The target is a YdhG-like domain-containing protein from Actinomycetes, possibly a single domain of it: MPSDEVDEYVRSTLPEHHRSVVAALRDLMRESAPEAAEVISRGSPAWKGDKILAIISHSKTHVTFAFARGAEFDDGHGLLEGVGKTTRHVKIKNLGALDRDALRDYIRQAVALDSGAA

The starting design is a 71-residue minibinder: SMEEILRSLREKYLAALREAKREGGTPESMIHFFFFMLNVVREYVQRYGLTEEDEERMYREMEKVLVEFEA

Predicted structure:
Amino acid sequence: MPSDEVDEYVRSTLPEHHRSVVAALRDLMRESAPEAAEVISRGSPAWKGDKILAIISHSKTHVTFAFARGAEFDDGHGLLEGVGKTTRHVKIKNLGALDRDALRDYIRQAVALDSGAA
Amino acid sequence: SMEEILRSLREKYLAALREAKREGGTPESMIHFFFFMLNVVREYVQRYGLTEEDEERMYREMEKVLVEFEA
């Protein structure tokens, strides 16, 4: 379920030029992870199933969409960045650069891992 | 200087990674401290008027630290 706290983050914390990207990511999470709770976790929008699935951050130039267990994904799309043993992320500069099919796939993999089905 | 900024960034990330390990080193702990560090990077960019190139140097430095820590 969308949260008023994430709405407030978008209004007061997120740079205005990133609002459309974040809105699209929230929609994709609702579509592909409908049972995950949308929360603010340590100051950032996050989605929690049994554990944290994903978190959003931002910079001046892009939105970072990170997956707690992204290193375990089958990355047929080639968009995942990161070098550690667990976290992977996608950098998204604008709405036109947002690959919905890839992100849906990554979100579904995050859900499957969290539920123990993967 | 940029060298002092990168040294500070390394020290903060090593401290964050040690704290993540004390919390269990789980995917959840690691992603939280990753995002803590993204906030630090954002703050440095704004405070010191850093460029996009400087920001990329900071991301690369964080990657080096993580690889060394997990080795």

The site is a set of target strands, including Ile55, Ser57 and Ala66, bordered by loops. Binder helix 2 lies across the strands with Ile31, Phe34 and Phe35, while its His32 and Arg42 hydrogen-bond to target Ser41 and Ser57, respectively. Binder helix 3 runs past target His62 to the loop spanning Val83 to Lys85. All the structures here are computational predictions, and every outcome is calculated from the modelled interface rather than measured.

Q: What do p.His32Tyr and p.Glu63Asp do to the starting binder?

A: Together they are predicted to be beneficial. Binder Tyr32 keeps histidine's hydrogen bond to target Ser41 and its contact with target Arg42, and also reaches Ile52 and Ile55. Binder position 63 rests against target Val83 either way. The larger ring plausibly covers more hydrophobic surface, though this mutant cannot separate the substitutions. Both enter the baseline, the best design so far.

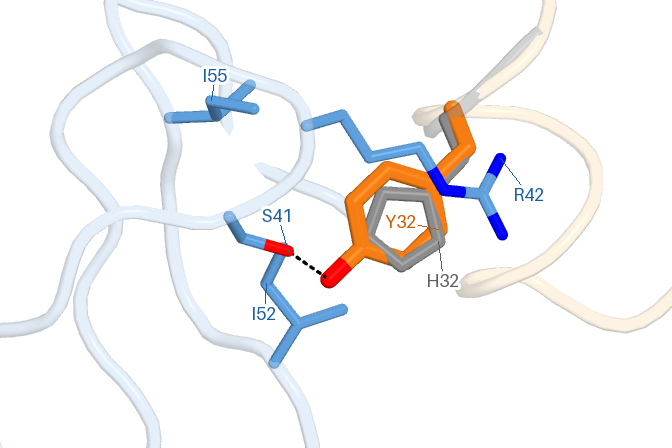
The p.His32Tyr substitution, with the old side chain in gray, the new one in orange, and target Ser41, Arg42, Ile52 and Ile55 in blue. These views use one predicted model apiece and draw its polar contacts as dashes; the description keeps to bonds found in a majority of the models.

Q: How does the baseline respond to p.Glu52Arg with p.Glu55Asp?

A: This mutant is predicted to be strongly deleterious. Binder Glu52 forms a salt bridge with target Lys93, whereas Arg52 only grazes target Thr61. Binder position 55 stays peripheral, and the bridge from binder Glu56 to target Lys91 disappears. Reversing a charge near these lysines is a likely cost.

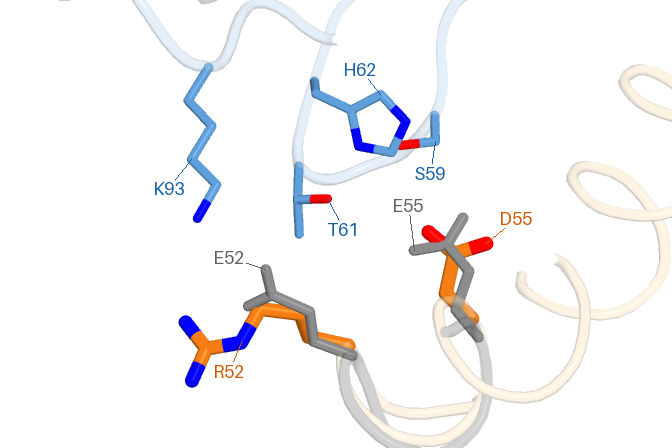
Binder p.Glu52Arg and p.Glu55Asp beside target Ser59, Thr61, His62 and Lys93.

Q: What about p.Pro27Trp, near the start of helix 2?

A: The prediction is strongly deleterious. Tryptophan retains proline's contacts with target Ala68, Arg69 and Thr86 and adds Lys51 and Ile52. The contacts do not explain the drop, a reminder that touching more of the target need not improve a design.

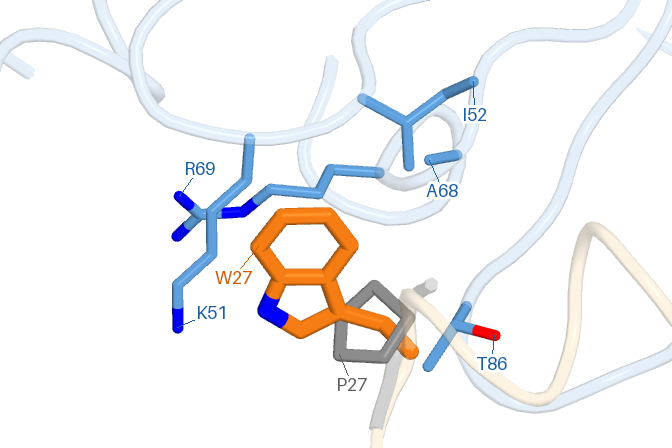
Binder p.Pro27Trp among target Lys51, Ile52, Ala68, Arg69 and Thr86.

Q: What happens with p.Glu28Gln, p.Arg42Met and p.Asp63Leu?

A: The trio is predicted to be strongly deleterious. The mutant cannot be placed reliably on the target, so its contacts are unknown. In the baseline, binder Glu28 meets target Ile52, binder Asp63 meets target Val83, and binder Arg42 hydrogen-bonds to target Ser57 and the His58 backbone. Methionine cannot reproduce those bonds, which may be part of the problem.

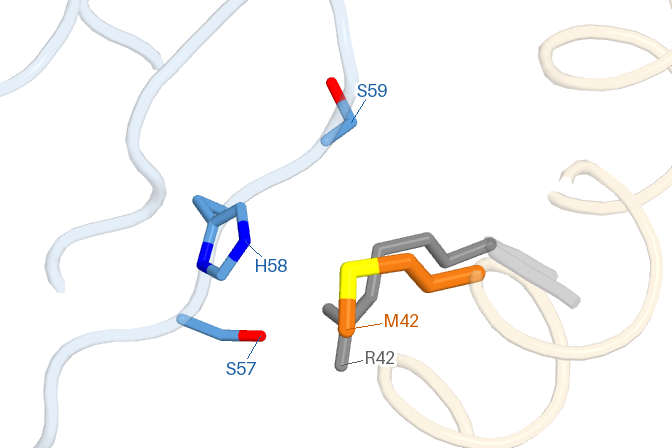
Binder p.Arg42Met with target Ser57, His58 and Ser59.

Q: How do p.Pro27Val and p.Asn39Phe fare?

A: They are predicted to be strongly deleterious. Binder Val27 still touches target Ala68 and Thr86 but loses Arg69. Binder Asn39 brushes target Ser57, while Phe39 finds no lasting partner. Binder Arg42 also trades its hydrogen bond with target Ser57 for one with His58. Either substitution could be responsible.

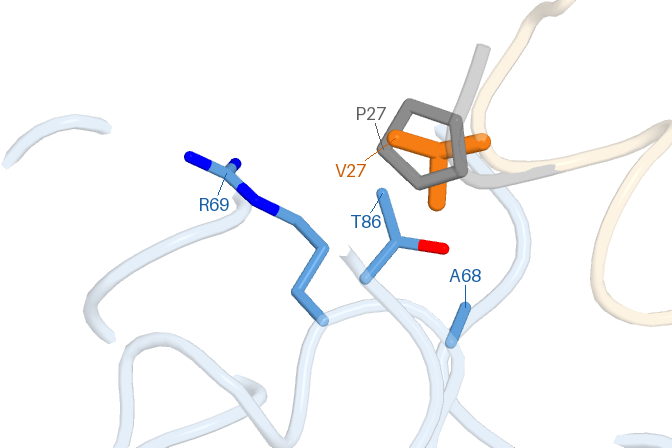
Binder p.Pro27Val next to target Ala68, Arg69 and Thr86.

Q: What is the effect of p.Glu52Asn, p.Glu55His and p.Glu70Trp in helix 3?

A: A strongly deleterious effect is predicted. Binder Asn52 and His55 make no stable target contact, so the salt bridge to target Lys93 is gone. Binder Trp70 leans on target Lys85 but lacks glutamate's hydrogen bond to that residue's backbone and its contact with Gly84. Removing acids probably suits this lysine-rich surface poorly.

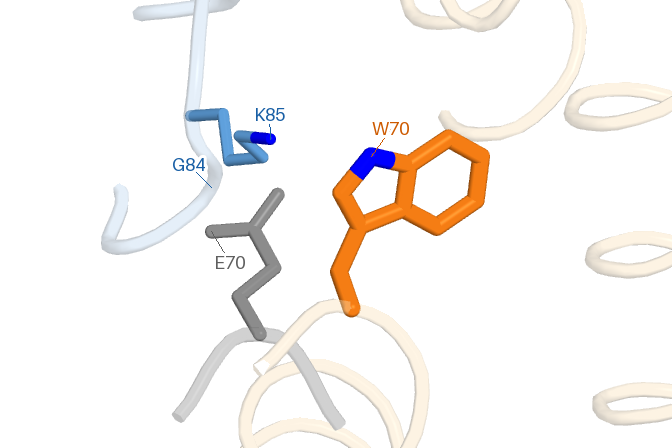
Binder p.Glu70Trp at target Gly84 and Lys85.

Q: And p.Glu28Asp, p.Glu55Ala and p.Glu70Asp?

A: This combination is also predicted to be strongly deleterious. Binder Asp28 gains contact with target Lys51 and a hydrogen bond to the Ile52 backbone, while binder Ala55 loses a faint contact with the target. Binder Asp70 keeps its charge but gives up target Gly84 and the bond to the Lys85 backbone. Aspartate is a carbon shorter than glutamate, so reach may matter here, although that substitution is not tested alone.

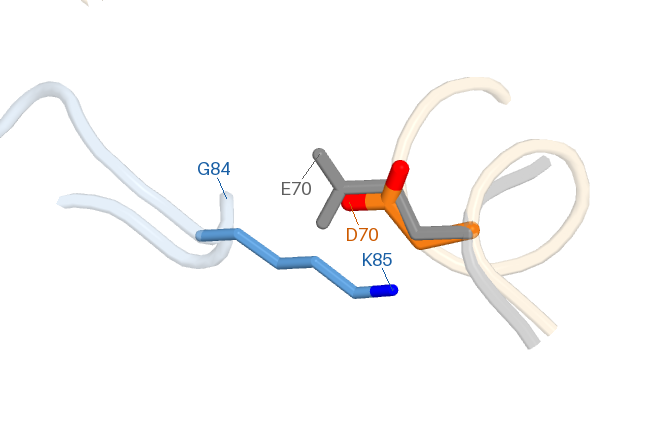
Binder p.Glu70Asp at target Gly84 and Lys85.

Q: What does p.Phe33Ala do in helix 2?

A: It is predicted to be beneficial, and it joins the baseline. Neither side chain makes sustained contact with the target. The only new interaction is a distant one, a hydrogen bond from the backbone of binder Glu70 to target Lys85. Removing the ring might let the helices settle differently, but the contacts offer no direct explanation.

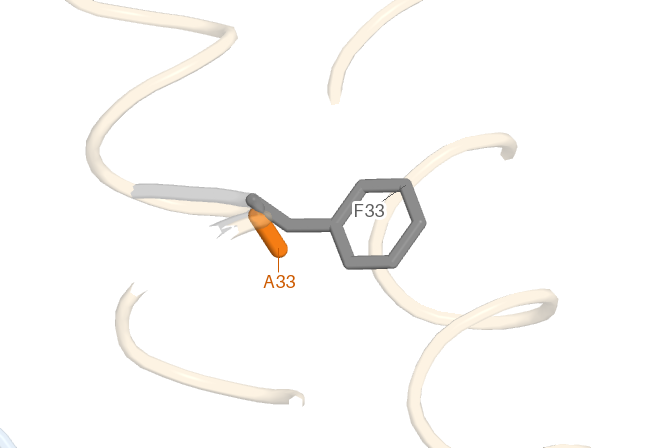
Binder p.Phe33Ala, with no target residue near enough to draw.

Q: What follows from p.Arg42Val in the same helix?

A: The substitution is predicted to be deleterious. Valine touches target Ser59, replacing arginine's hydrogen bonds to target Ser57 and the His58 backbone. Because it is made alone, this change is good evidence that a long hydrogen-bond donor suits this polar spot better than a short hydrophobic group.

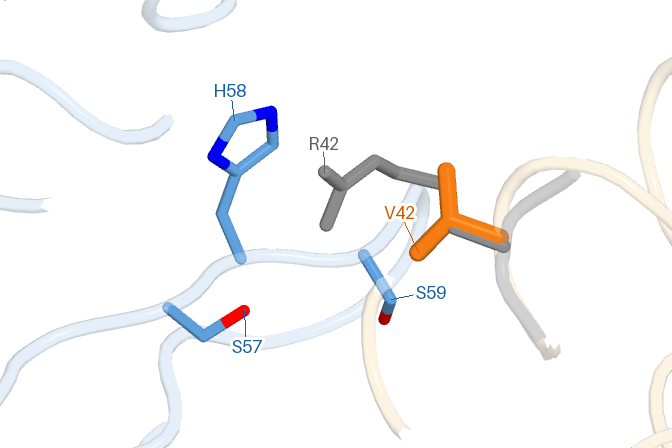
Binder p.Arg42Val near target Ser57, His58 and Ser59.

Q: How about p.Tyr32Gln, p.Arg42Gln and p.Tyr59Gln?

A: The predicted result is deleterious. Binder Gln32 still hydrogen-bonds to target Ser41 but no longer touches Ile52 or Ile55. Binder Gln42, like valine, meets target Ser59 without arginine's bonds. Binder Gln59 exchanges tyrosine's packing against target His62 and Lys91 for a hydrogen bond to Lys91. That bond apparently does not offset the combined losses.

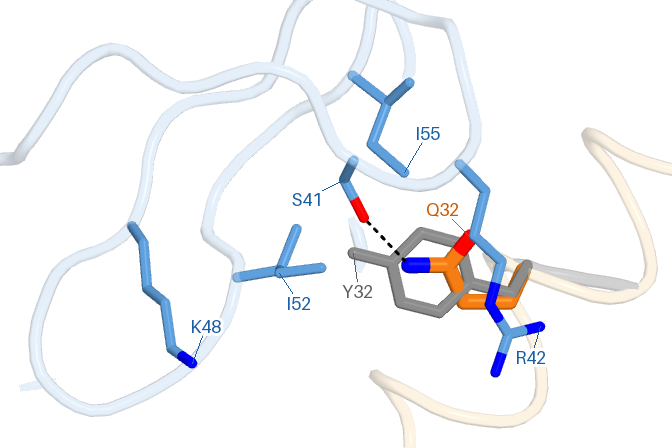
Binder p.Tyr32Gln with target Ser41, Arg42, Lys48, Ile52 and Ile55.

Q: What comes of p.Phe35Val, p.Tyr59Arg and p.Asp63Lys?

A: The set is predicted to be beneficial, and all three are carried forward. Binder Val35 keeps only target Ile55, shedding phenylalanine's contacts with the polar target residues Arg42, Ser44 and Ser57. Binder Arg59 hydrogen-bonds to target His62, where tyrosine simply rested, although it brings a like charge near target Lys91. Binder Lys63 stays against target Val83.

Elsewhere, binder Glu28 gains a salt bridge to target Lys48, contact with Lys51 and a hydrogen bond to the Ile52 backbone. The smaller valine may let helix 2 seat better, but no single substitution can claim the gain.

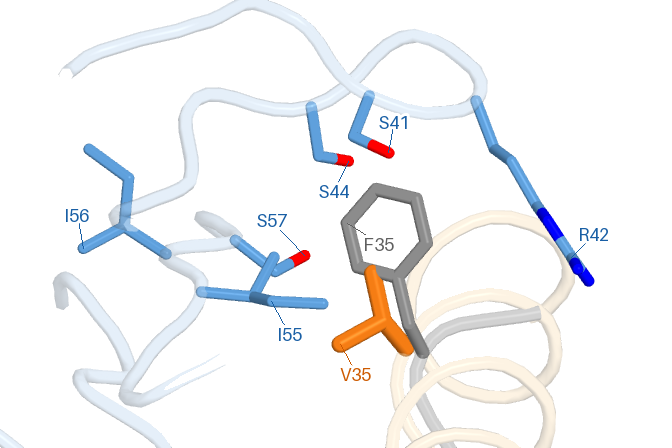
Binder p.Phe35Val facing target Ser41, Arg42, Ser44, Ile55, Ile56 and Ser57.

Q: Where do p.Ile31Val and p.Tyr32His leave the design?

A: They are predicted to be neutral, so the baseline stands. Binder Val31 loses target Phe67 but holds Ile55, Ala66, Ala68 and Thr87. Binder His32 loses target Ile52 while keeping the Ser41 hydrogen bond. The smaller residues seem to preserve enough of this central patch.

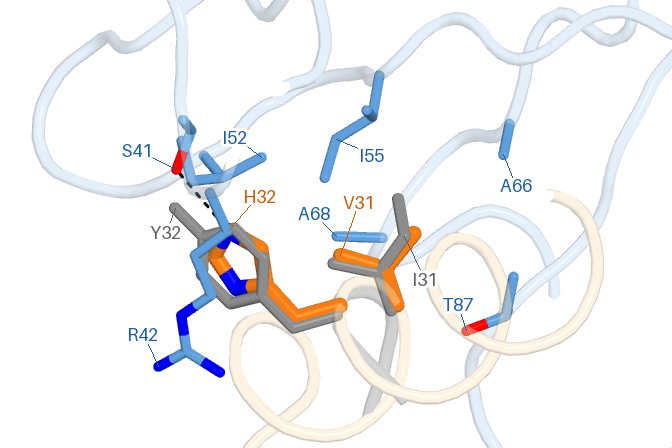
Binder p.Ile31Val and p.Tyr32His with target Ser41, Arg42, Ile52, Ile55, Ala66, Ala68 and Thr87.

Q: What do p.Arg59His and p.Leu66Tyr do in helix 3?

A: This pair is predicted to be deleterious. Binder His59 only skims target Ser59 and His62, without arginine's hydrogen bond. Binder Tyr66 keeps leucine's contact with target Gly84 and adds Val83 and a bond to the Lys85 backbone. Binder Glu70 gains a salt bridge to target Lys85, while binder Glu28 loses its bridge to target Lys48. With such mixed changes, the cause remains unclear.

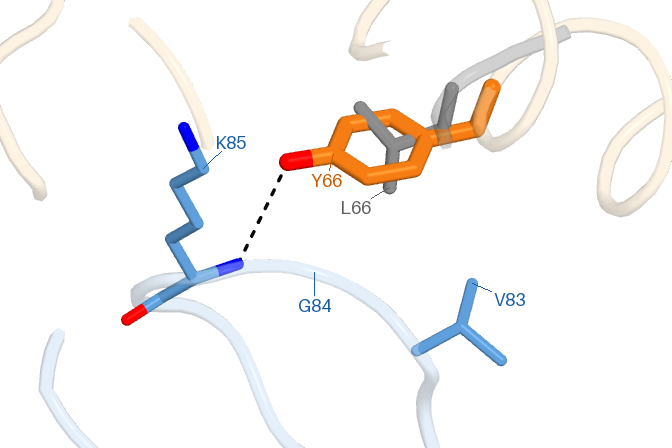
Binder p.Leu66Tyr along target Val83, Gly84 and Lys85.

Q: How does p.Leu38Val in helix 2 compare with the baseline?

A: It is predicted to be neutral. Valine stays against target Ser57 but falls short of Thr64. The bridge from binder Glu28 to target Lys48 and the bond from binder Asn39 to target Ser44 also lapse, suggesting that neither is essential.

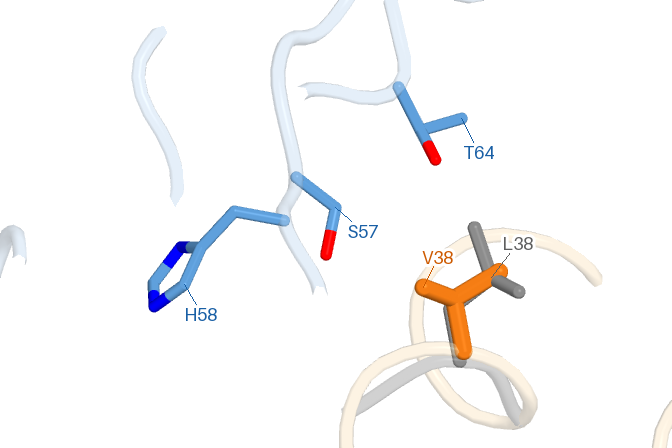
Binder p.Leu38Val beside target Ser57, His58 and Thr64.

Q: What does p.Tyr32His do by itself?

A: A neutral effect is predicted, and tyrosine stays. Histidine gives up target Ile52 but keeps the bond to target Ser41 and contact with target Arg42 and Ile55. Whatever tyrosine contributes to the first mutant, it has no clear advantage in this baseline.

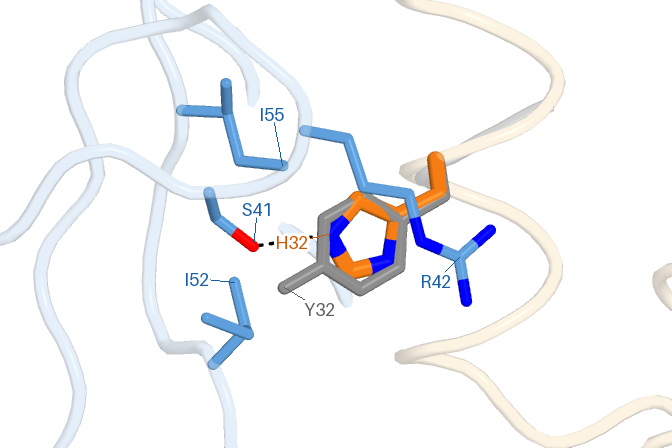
Binder p.Tyr32His with target Ser41, Arg42, Ile52 and Ile55.

Q: What about p.Leu38His, p.Glu52Leu and p.Glu70Trp together?

A: The mutant is predicted to be deleterious. Binder His38 has a looser hold than leucine on target Ser57 and Thr64, while binder Leu52 touches target Thr61 as glutamate does. Binder Trp70 again loses target Gly84 and the hydrogen bonding to Lys85, and binder Arg59 loses its bond to target His62. The missing polar contacts are a plausible cause.

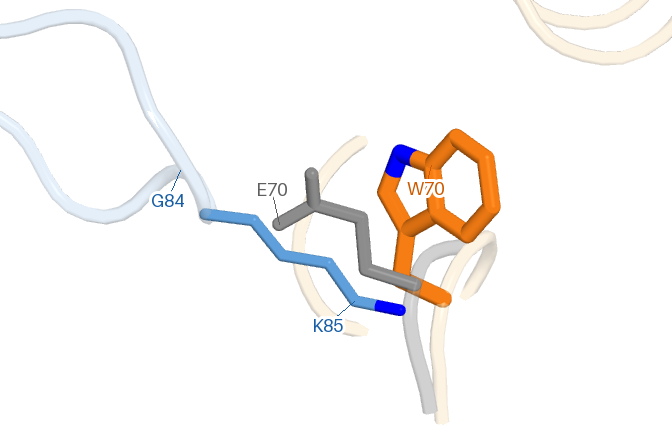
Binder p.Glu70Trp beside target Gly84 and Lys85.

Q: How does p.Pro27Phe fare?

A: The prediction is neutral. Phenylalanine keeps target Ala68, Arg69 and Thr86 and adds Lys51, while binder Glu28 loses its bridge to target Lys48. Proline therefore appears replaceable. Tryptophan's poor showing may reflect its greater size or the different baseline.

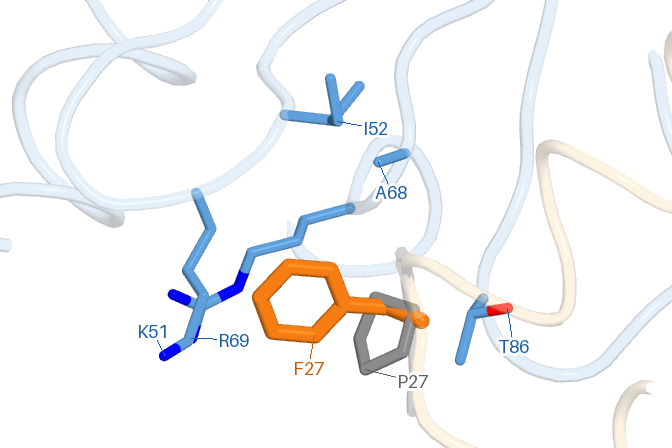
Binder p.Pro27Phe among target Lys51, Ile52, Ala68, Arg69 and Thr86.

Q: What is the effect of p.Asn39His with p.Lys63Asp?

A: The pair is predicted to be neutral. Binder His39 retains asparagine's hydrogen bond to target Ser44 but not the one to Ser57. Binder position 63 touches target Val83 with either charge, which suggests that charge matters little there.

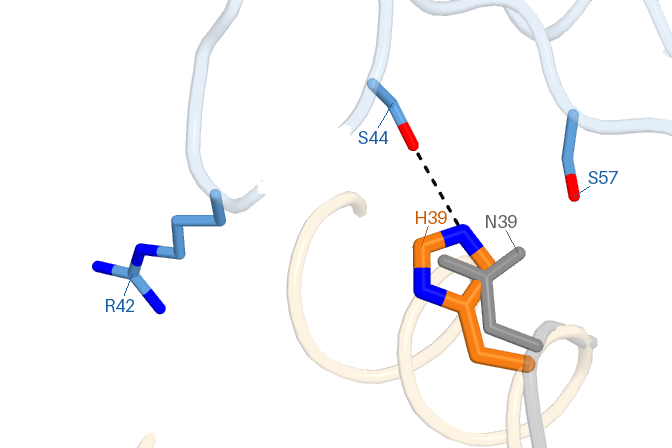
Binder p.Asn39His near target Arg42, Ser44 and Ser57.

The best design overall carries p.His32Tyr, p.Phe33Ala, p.Phe35Val, p.Tyr59Arg and p.Glu63Lys. Its interface is confidently modelled, and it is predicted to be far better than the start.

Its sequence is: SMEEILRSLREKYLAALREAKREGGTPESMIYAFVFMLNVVREYVQRYGLTEEDEERMRREMKKVLVEFEA

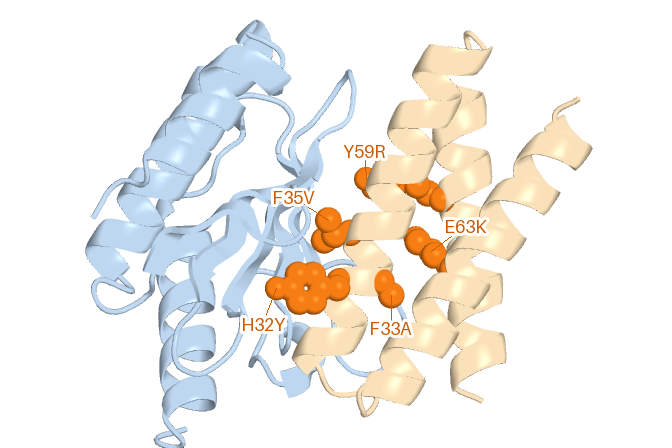
The whole final complex, with the target in pale blue, the binder in pale orange and side chains that differ from the start as orange spheres.

For this target, the predictions favor a helix that lays hydrophobic side chains, at binder positions 31, 34, 35 and 38, across the strands around target Ile55 and Ala66. Bulk seems unnecessary at several of them: valine is tolerated at 31 and 38 and belongs to a beneficial set at 35. Away from the contact surface, alanine is preferred to phenylalanine at binder position 33.

Around that core, they favor polar groups with enough reach. On the binder, that means tyrosine or histidine at 32 for target Ser41, and arginine at 42 for target Ser57 and the His58 backbone. Combined mutants also point, less firmly, to arginine at 59 for target His62, glutamate at 70 for the target Lys85 backbone, and an acid at 52 near the target's lysines.

The binder substitutions to avoid are tryptophan at 27 and replacements for Arg42 that forfeit its hydrogen bonds. Glu52 and Glu70 are also best left in place, since every mutant that changes either, always alongside other substitutions, is predicted to be deleterious.